# Nanobody interface with 5-hydroxyisourate hydrolase

Target, 5-hydroxyisourate hydrolase: MNTRKLSTHVLETSTGKAAPNIKVTVYRLDEIQEWKAIRPGQTNADGRCLLLDHGEFPNGIYKLTFHVGAYFAAKNQTTLYPAIDIIAECNENQNYHIPLLLSPYGYTTYRGT

Starting nanobody (numbered sequentially, not by an antibody scheme): QVQLQESGGGLVQAGGSLRLSCAASGNISSFVVVGWYRQAPGKERELVASILIGDITVYADSVKGRFTISRDNAKNTVYLQMNSLKPEDTAVYYCAAIGYDRDPGNLGDPSNYQYWGQGTQVTVSS

Predicted complex (target, then binder):
């Protein structure tokens, strides 16, 4: 209740499997409208990544950058996307879980609960 | 509580067709994944087909080109159209779903699914 988290999960829909080892960089929009990098992250074996937790997650506008190009390149696959950015306004006093459903030429994102 | 009900199973000759339906007691659009699993006697449950948010579909290799998953939000129902049926398609077919409160993980892992129907028997005679 008193602590909130920003997290994600990546499922590769072309295979139906969780996508491990995807680098995810979190940025916050600052007062002069510039993106300030907070920290890197990486999806684990289950495709999950905890990006920010207690004390690291003030209100604001955040950008999640999924470095999917390197992921597909490691599998010898071509993709449209060197990276995918998801911008979200995170001002509620509750967790934000923002998964990515990923294929080489398309994606969907949503808010989990 | 969410409940899933399958219908449309039965006996059919090889080469024939059946359409399975999965009706949800809640709103079908409240799921990230709705899928069909099957279990033949003496075998583990295996993924057949899934439909995800955004109408993204995933098929097992053994059914590609023969089976089509679809949904009708107005009828709150997911369908599995099964064409060119083979005796090896004989199994109990289960509808399963994952809500927004759980990650899909591997779609082929039954432990990730929160809701299951009771199953409907499909028997394909040679």

Every structure and outcome here is computed, and none comes from a measurement.

## Binder positions 32 and 106

The first mutant changes binder Val32 to Pro in CDR1 and Asn106 to Asp in CDR3. The predicted effect is weaker binding than in the starting design, which remains the running best. Val32 originally rests against target Tyr110, while Asn106 lies against target Lys17 and hydrogen-bonds to the backbone of target Ala18. The mutant cannot be placed reliably on the target. Proline restricts the backbone and may distort CDR1, but this pair alone cannot show which change is responsible.

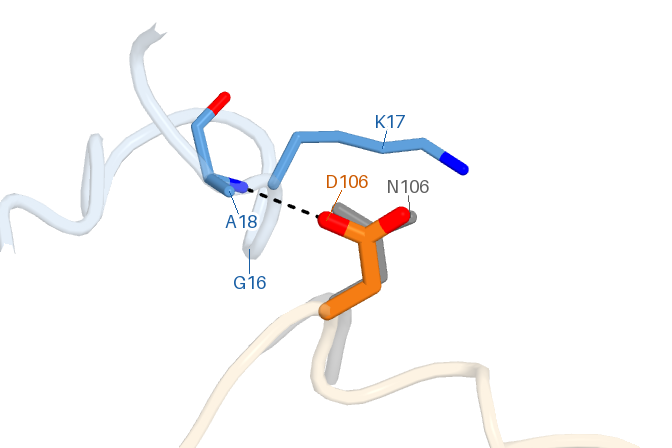
Binder Asn106 to Asp near target Gly16, Lys17 and Ala18, with the old side chain gray, the new one orange and target residues blue. Each close-up shows one of several predicted models, with close polar atoms joined by dashes; the discussion ignores those that don't recur across predictions.

On its own, binder Asn106 to Asp leaves predicted binding basically where it was, and is not kept. Asp retains both the contact with target Lys17 and the hydrogen bond to target Ala18, so a negative charge beside that lysine brings no evident benefit. This points to Pro32, alone or in combination, as the cause of the previous loss.

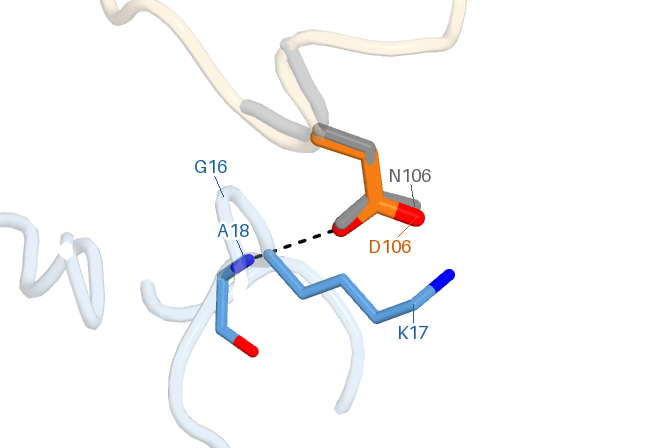
Binder Asn106 to Asp beside target Gly16, Lys17 and Ala18.

## CDR1 and CDR2 near target Leu101, Thr108 and Tyr110

The mutant with binder Val32 to Ile and Leu52 to Tyr is expected to bind far worse than the running best, and is dropped. Beforehand, Val32 meets target Tyr110, and Leu52 in CDR2 makes a hydrophobic contact with target Leu101. Afterwards, no dependable bound arrangement emerges. A tyrosine ring may be too bulky for the leucine's place, though the two changes are not separated here.

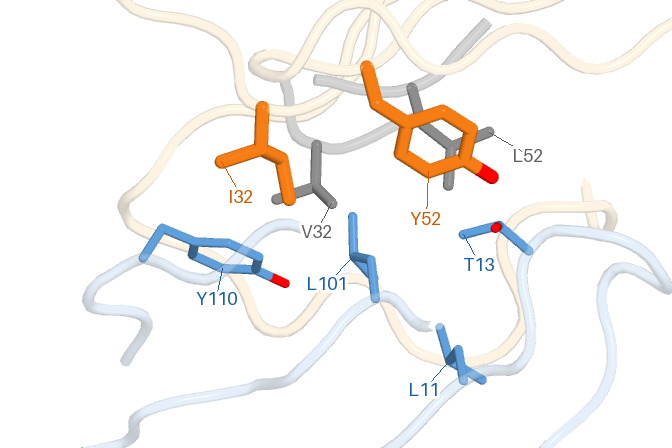
Binder Leu52 to Tyr and Val32 to Ile, with target Leu11, Thr13, Leu101 and Tyr110.

Set against the running best, binder Ile53 to Val with Ile56 to Phe is predicted to bind worse, so neither is kept. Ile53 touches target Leu101, Thr108 and Tyr110, but the shorter Val reaches only the last two. Ile56 sits against target Thr13 and Leu101, whereas Phe keeps Thr13 and trades Leu101 for target Gly106, Tyr107 and Thr108. Binder Val58 also gains a contact with target Gly16. Both changed positions let go of target Leu101, and the new contacts may be a poor substitute for that hydrophobic cover.

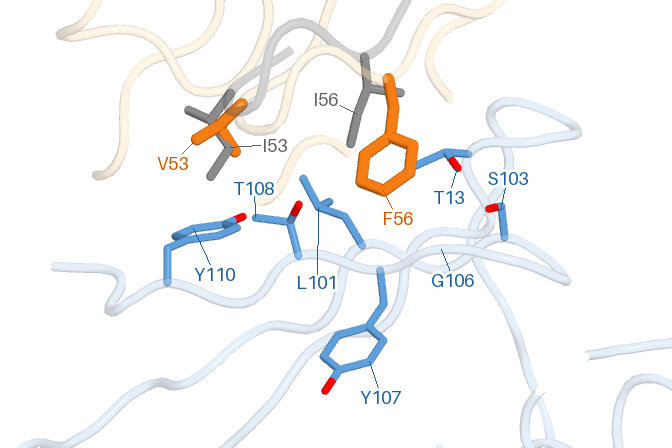
Binder Ile56 to Phe and Ile53 to Val, with target Thr13, Leu101, Gly106, Tyr107, Thr108 and Tyr110.

The expected effect of binder Val32 to Ile with Gly54 to Lys is stronger binding, and this mutant becomes the running best. Ile32 keeps the contact with target Tyr110 using a slightly larger hydrophobic side chain. Gly54 has no steady partner, while Lys54 grazes target Thr108. Binder Ile56 loses its contact with target Leu101. These small shifts do not clearly explain the gain, and neither change can take sole credit. Since Ile32 is tolerated here, Tyr52 looks the likelier culprit in the earlier pair.

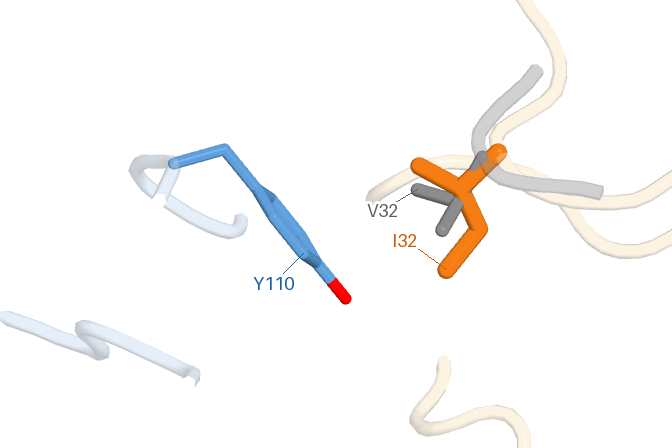
Binder Val32 to Ile beside target Tyr110.

Changing binder Lys54 to Tyr pushes predicted binding downward, so Lys54 stays. Tyr settles against target Thr108, which Lys only brushes, so the contacts do not explain the loss. A flexible, charged side chain may suit this spot better than a rigid ring.

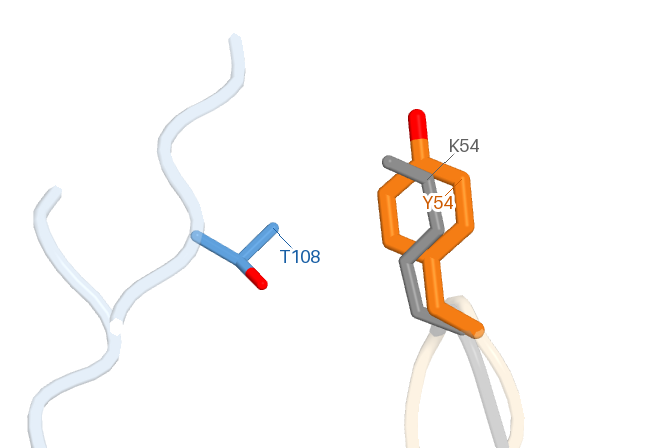
Binder Lys54 to Tyr beside target Thr108.

## CDR3 positions 100 to 105 and the other loops

The mutant with binder Tyr100 to Arg and Gly105 to Ala is predicted to bind worse than the running best, and is set aside. Tyr100 lies against target Tyr110 and shares a backbone hydrogen bond with target Thr113. Arg loses that bond and only skims target Tyr110, Gly112 and Thr113. Ala105 keeps glycine's faint contacts with target His9, Leu11 and Gly16 through Ala18, and just reaches target Arg48. Binder Ile56 regains target Leu101. The weakened contacts at position 100 are the more plausible cause, although neither change is tested alone.

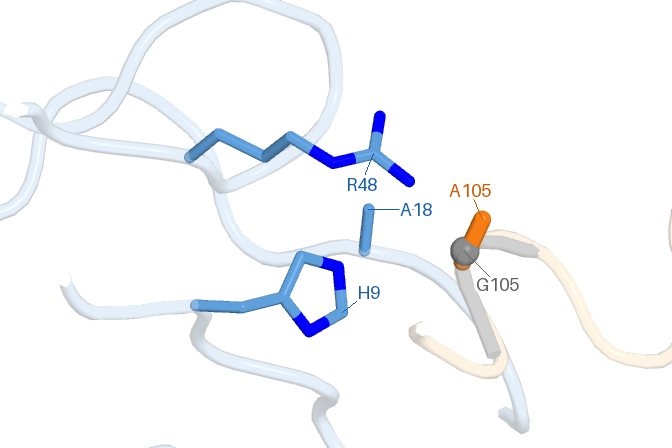
Binder Gly105 to Ala, with target His9, Ala18 and Arg48.

Compared with the running best, binder Leu52 to Asp with Asp103 to Leu gives far worse predicted binding and is discarded. Leu52 normally covers target Leu101. Asp103 sits against target His9 and His97, hydrogen-bonds to His97 and forms a salt bridge with target Arg48. The mutant has no trustworthy placement. It puts a charge at a hydrophobic contact and a hydrocarbon at a polar one, and either mismatch could account for the loss.

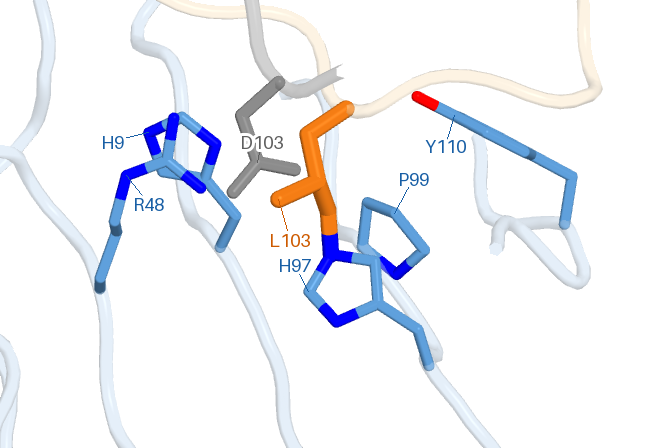
Binder Asp103 to Leu among target His9, Arg48, His97, Pro99 and Tyr110.

For binder Tyr100 to Ser with Asp103 to His, the predicted effect is much weaker binding, and the running best stands. No clear complex emerges, so new contacts cannot be read. Ser lacks the ring that meets target Tyr110, and His lacks the negative charge that pairs with target Arg48. Both losses may contribute.

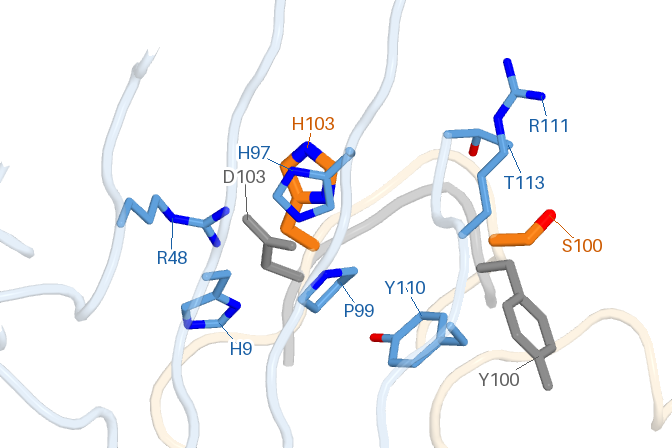
Binder Asp103 to His and Tyr100 to Ser, with target His9, Arg48, His97, Tyr110 and Thr113.

Taken alone, binder Asp103 to Ser pushes computed binding sharply downward and is not kept. Ser still touches target His9 and His97 and still hydrogen-bonds to His97, while binder Val58 picks up target Gly16. What disappears is the salt bridge to target Arg48. This suggests that the position needs a negative charge, for which a neutral hydrogen-bonding group cannot stand in.

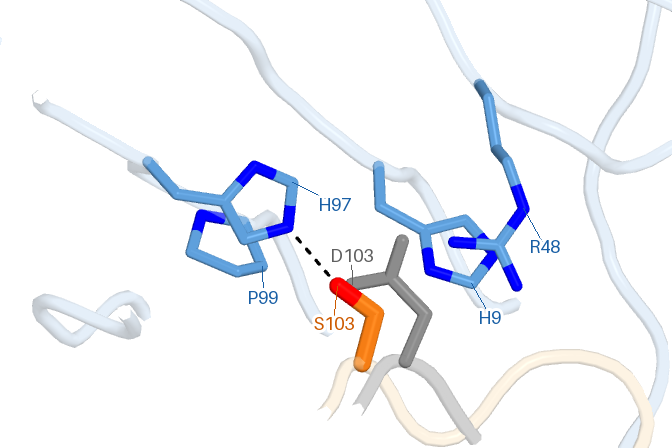
Binder Asp103 to Ser among target His9, Arg48, His97 and Pro99.

The mutant with binder Ile32 to Trp and Gly105 to Gln is expected to bind far worse than the running best, and both changes are dropped. Ile32 fits against target Tyr110, and Gly105 lightly touches the surface around target His9 and Ala18. With both enlarged, the nanobody finds no reliable position. Trp may crowd target Tyr110, or the polar amide of Gln may lack a partner, but the two possibilities cannot be told apart.

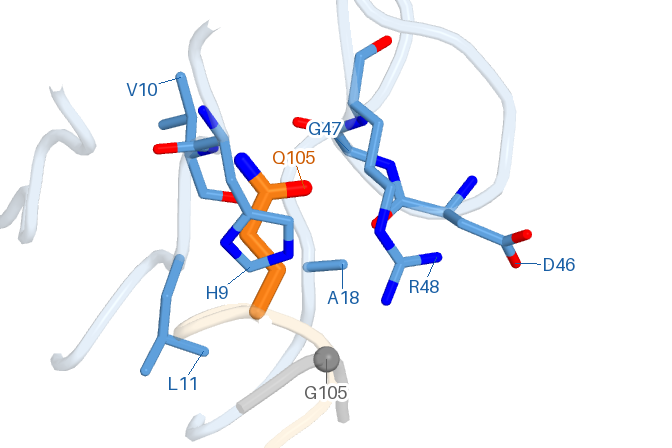
Binder Gly105 to Gln, laid onto the earlier design's pose, with target His9, Leu11, Ala18, Asp46 and Arg48.

## CDR3 beside target Leu11 and Gly16

With the running best as the reference, binder Leu107 to Met comes out far worse in predicted binding and is rejected. Leu107 nestles against target Leu11 and Gly16, and its backbone hydrogen-bonds to that of Gly16. Met is similarly sized and also hydrophobic, yet it yields no convincing complex. The branched shape of leucine may matter as much as its hydrophobicity.

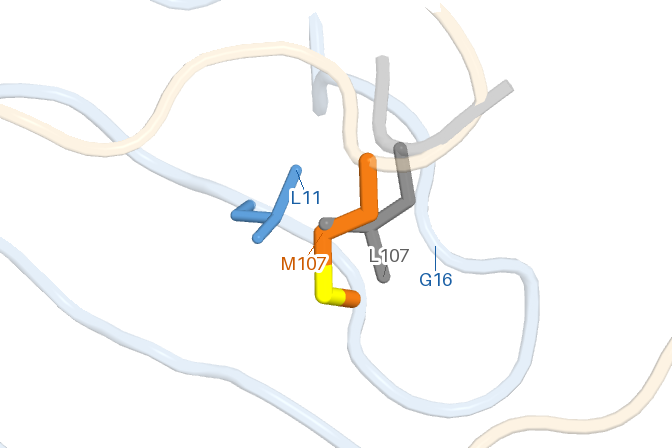
Binder Leu107 to Met beside target Leu11 and Gly16.

The expected effect of binder Leu107 to Val is that binding gets much weaker, so Leu stays. This mutant also cannot be positioned with confidence. Val is shorter and branches closer to the backbone, so it may fail to reach target Leu11 while holding the hydrogen bond to target Gly16.

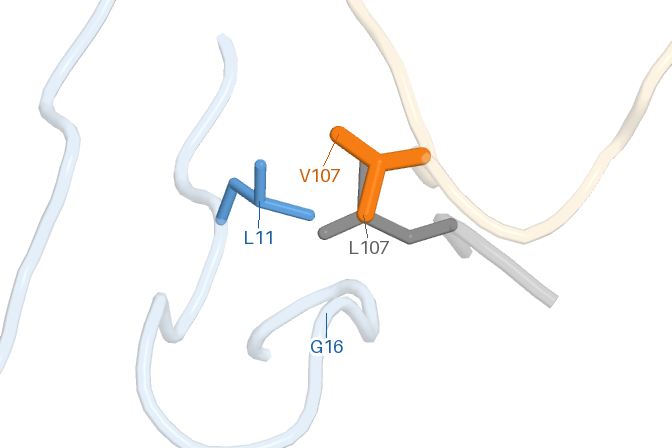
Binder Leu107 to Val beside target Leu11 and Gly16.

Changing binder Leu107 to Arg sends modelled binding steeply downward, leaving the running best as it is. No reliable complex is available to inspect. A long, charged side chain is presumably a poor replacement for leucine against the nonpolar target Leu11, where it would have to shed water with little in return.

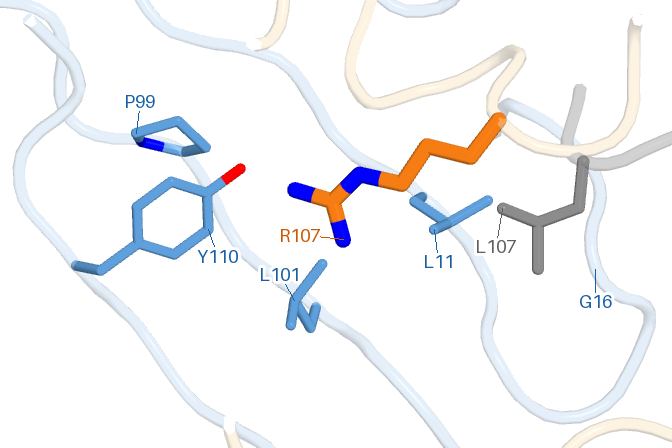
Binder Leu107 to Arg, laid onto the earlier design's pose, with target Leu11, Gly16, Pro99, Leu101 and Tyr110.

## CDR3 positions 103 to 107 and CDR2 position 54

The binder Gly105 to Leu mutant is predicted to bind the target better, and it becomes the running best. Gly only brushes the target, whereas Leu lies against target His9, Asp46 and Arg48 and makes a backbone hydrogen bond with target Ala18. Neighbouring binder Asn106 gives up its own bond to Ala18 and its contact with target Lys17, while binder Lys54 settles more firmly on target Thr108. Leu appears to fill space that glycine leaves empty beside the salt bridge, with the loop adjusting around it.

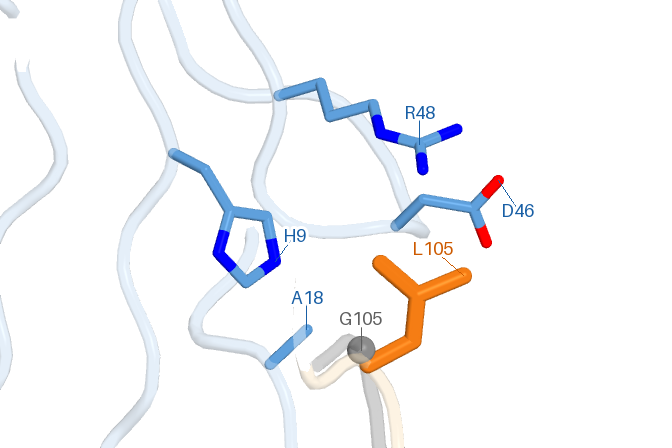
Binder Gly105 to Leu among target His9, Ala18, Asp46 and Arg48.

Against this running best, binder Asp103 to His is predicted to bind far worse and is not adopted. His keeps the contacts with target His9 and His97, including the hydrogen bond, but loses both the salt bridge and the close contact with target Arg48. Binder Pro104 also loses its hold on target Leu11, as does binder Lys54 on target Thr108. As with Ser, satisfying the histidines seems insufficient without a negative charge for the arginine.

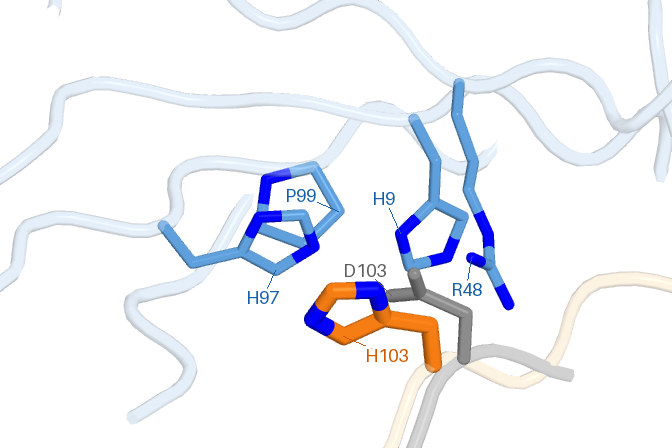
Binder Asp103 to His among target His9, Arg48, His97 and Pro99.

For binder Lys54 to Ser with Leu107 to Tyr, the computed effect is much weaker binding, and neither is carried forward. In the running best, Lys54 meets target Thr108 and Leu107 meets target Leu11 and Gly16. The mutant gives no dependable complex. The single changes at position 107 make Tyr the main suspect, though a contribution from Ser54 cannot be excluded.

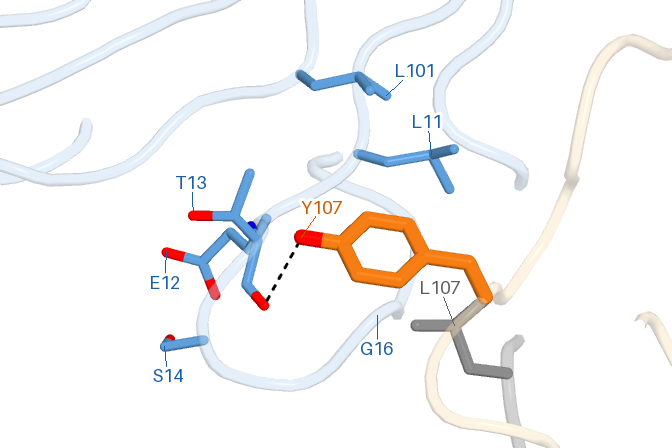
Binder Leu107 to Tyr, with target Leu11, Thr13, Gly16 and Leu101.

## The whole interface

The best design overall: QVQLQESGGGLVQAGGSLRLSCAASGNISSFIVVGWYRQAPGKERELVASILIKDITVYADSVKGRFTISRDNAKNTVYLQMNSLKPEDTAVYYCAAIGYDRDPLNLGDPSNYQYWGQGTQVTVSS

It carries Val32 to Ile, Gly54 to Lys and Gly105 to Leu. Its predicted binding is far better than that of the starting design, and confidence in the modelled interface is moderate.

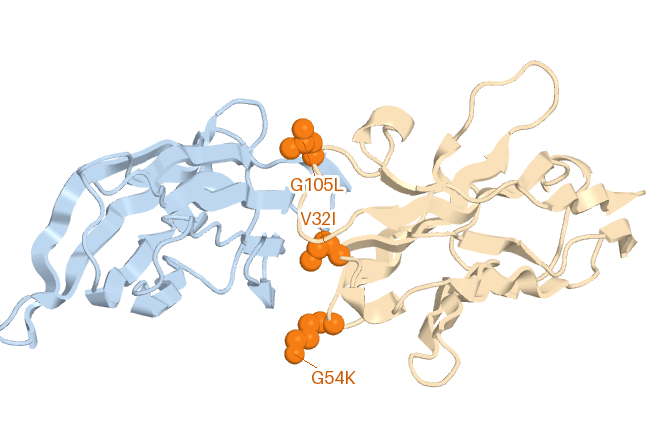
The final complex, with the target pale blue, the binder pale orange and side chains that differ from the start as orange spheres.

In CDR3, the predictions favor Asp at binder position 103, where it pairs with target Arg48 and hydrogen-bonds to target His97. They favor Leu at 107, against target Leu11 and Gly16, and Leu over Gly at 105, against target His9, Asp46 and Arg48. Binder Pro104, never varied, adds contact with target Leu11. The predictions also lean toward an aromatic Tyr at 100 against target Tyr110, though that evidence comes only from paired changes.

In CDR1 and CDR2, the predictions favor branched hydrophobic side chains. Binder Ile32, Leu52, Ile53 and Ile56 together cover target Thr13, Leu101, Thr108 and Tyr110, again on evidence from paired changes. At binder position 54, Lys fares better than Tyr.

The predictions argue most clearly against removing the negative charge at binder position 103 and against replacing Leu107, even with a similar hydrophobic residue. Less certainly, they disfavor Pro or Trp at 32, Tyr or Asp at 52, Val at 53 combined with Phe at 56, and Arg or Ser at 100.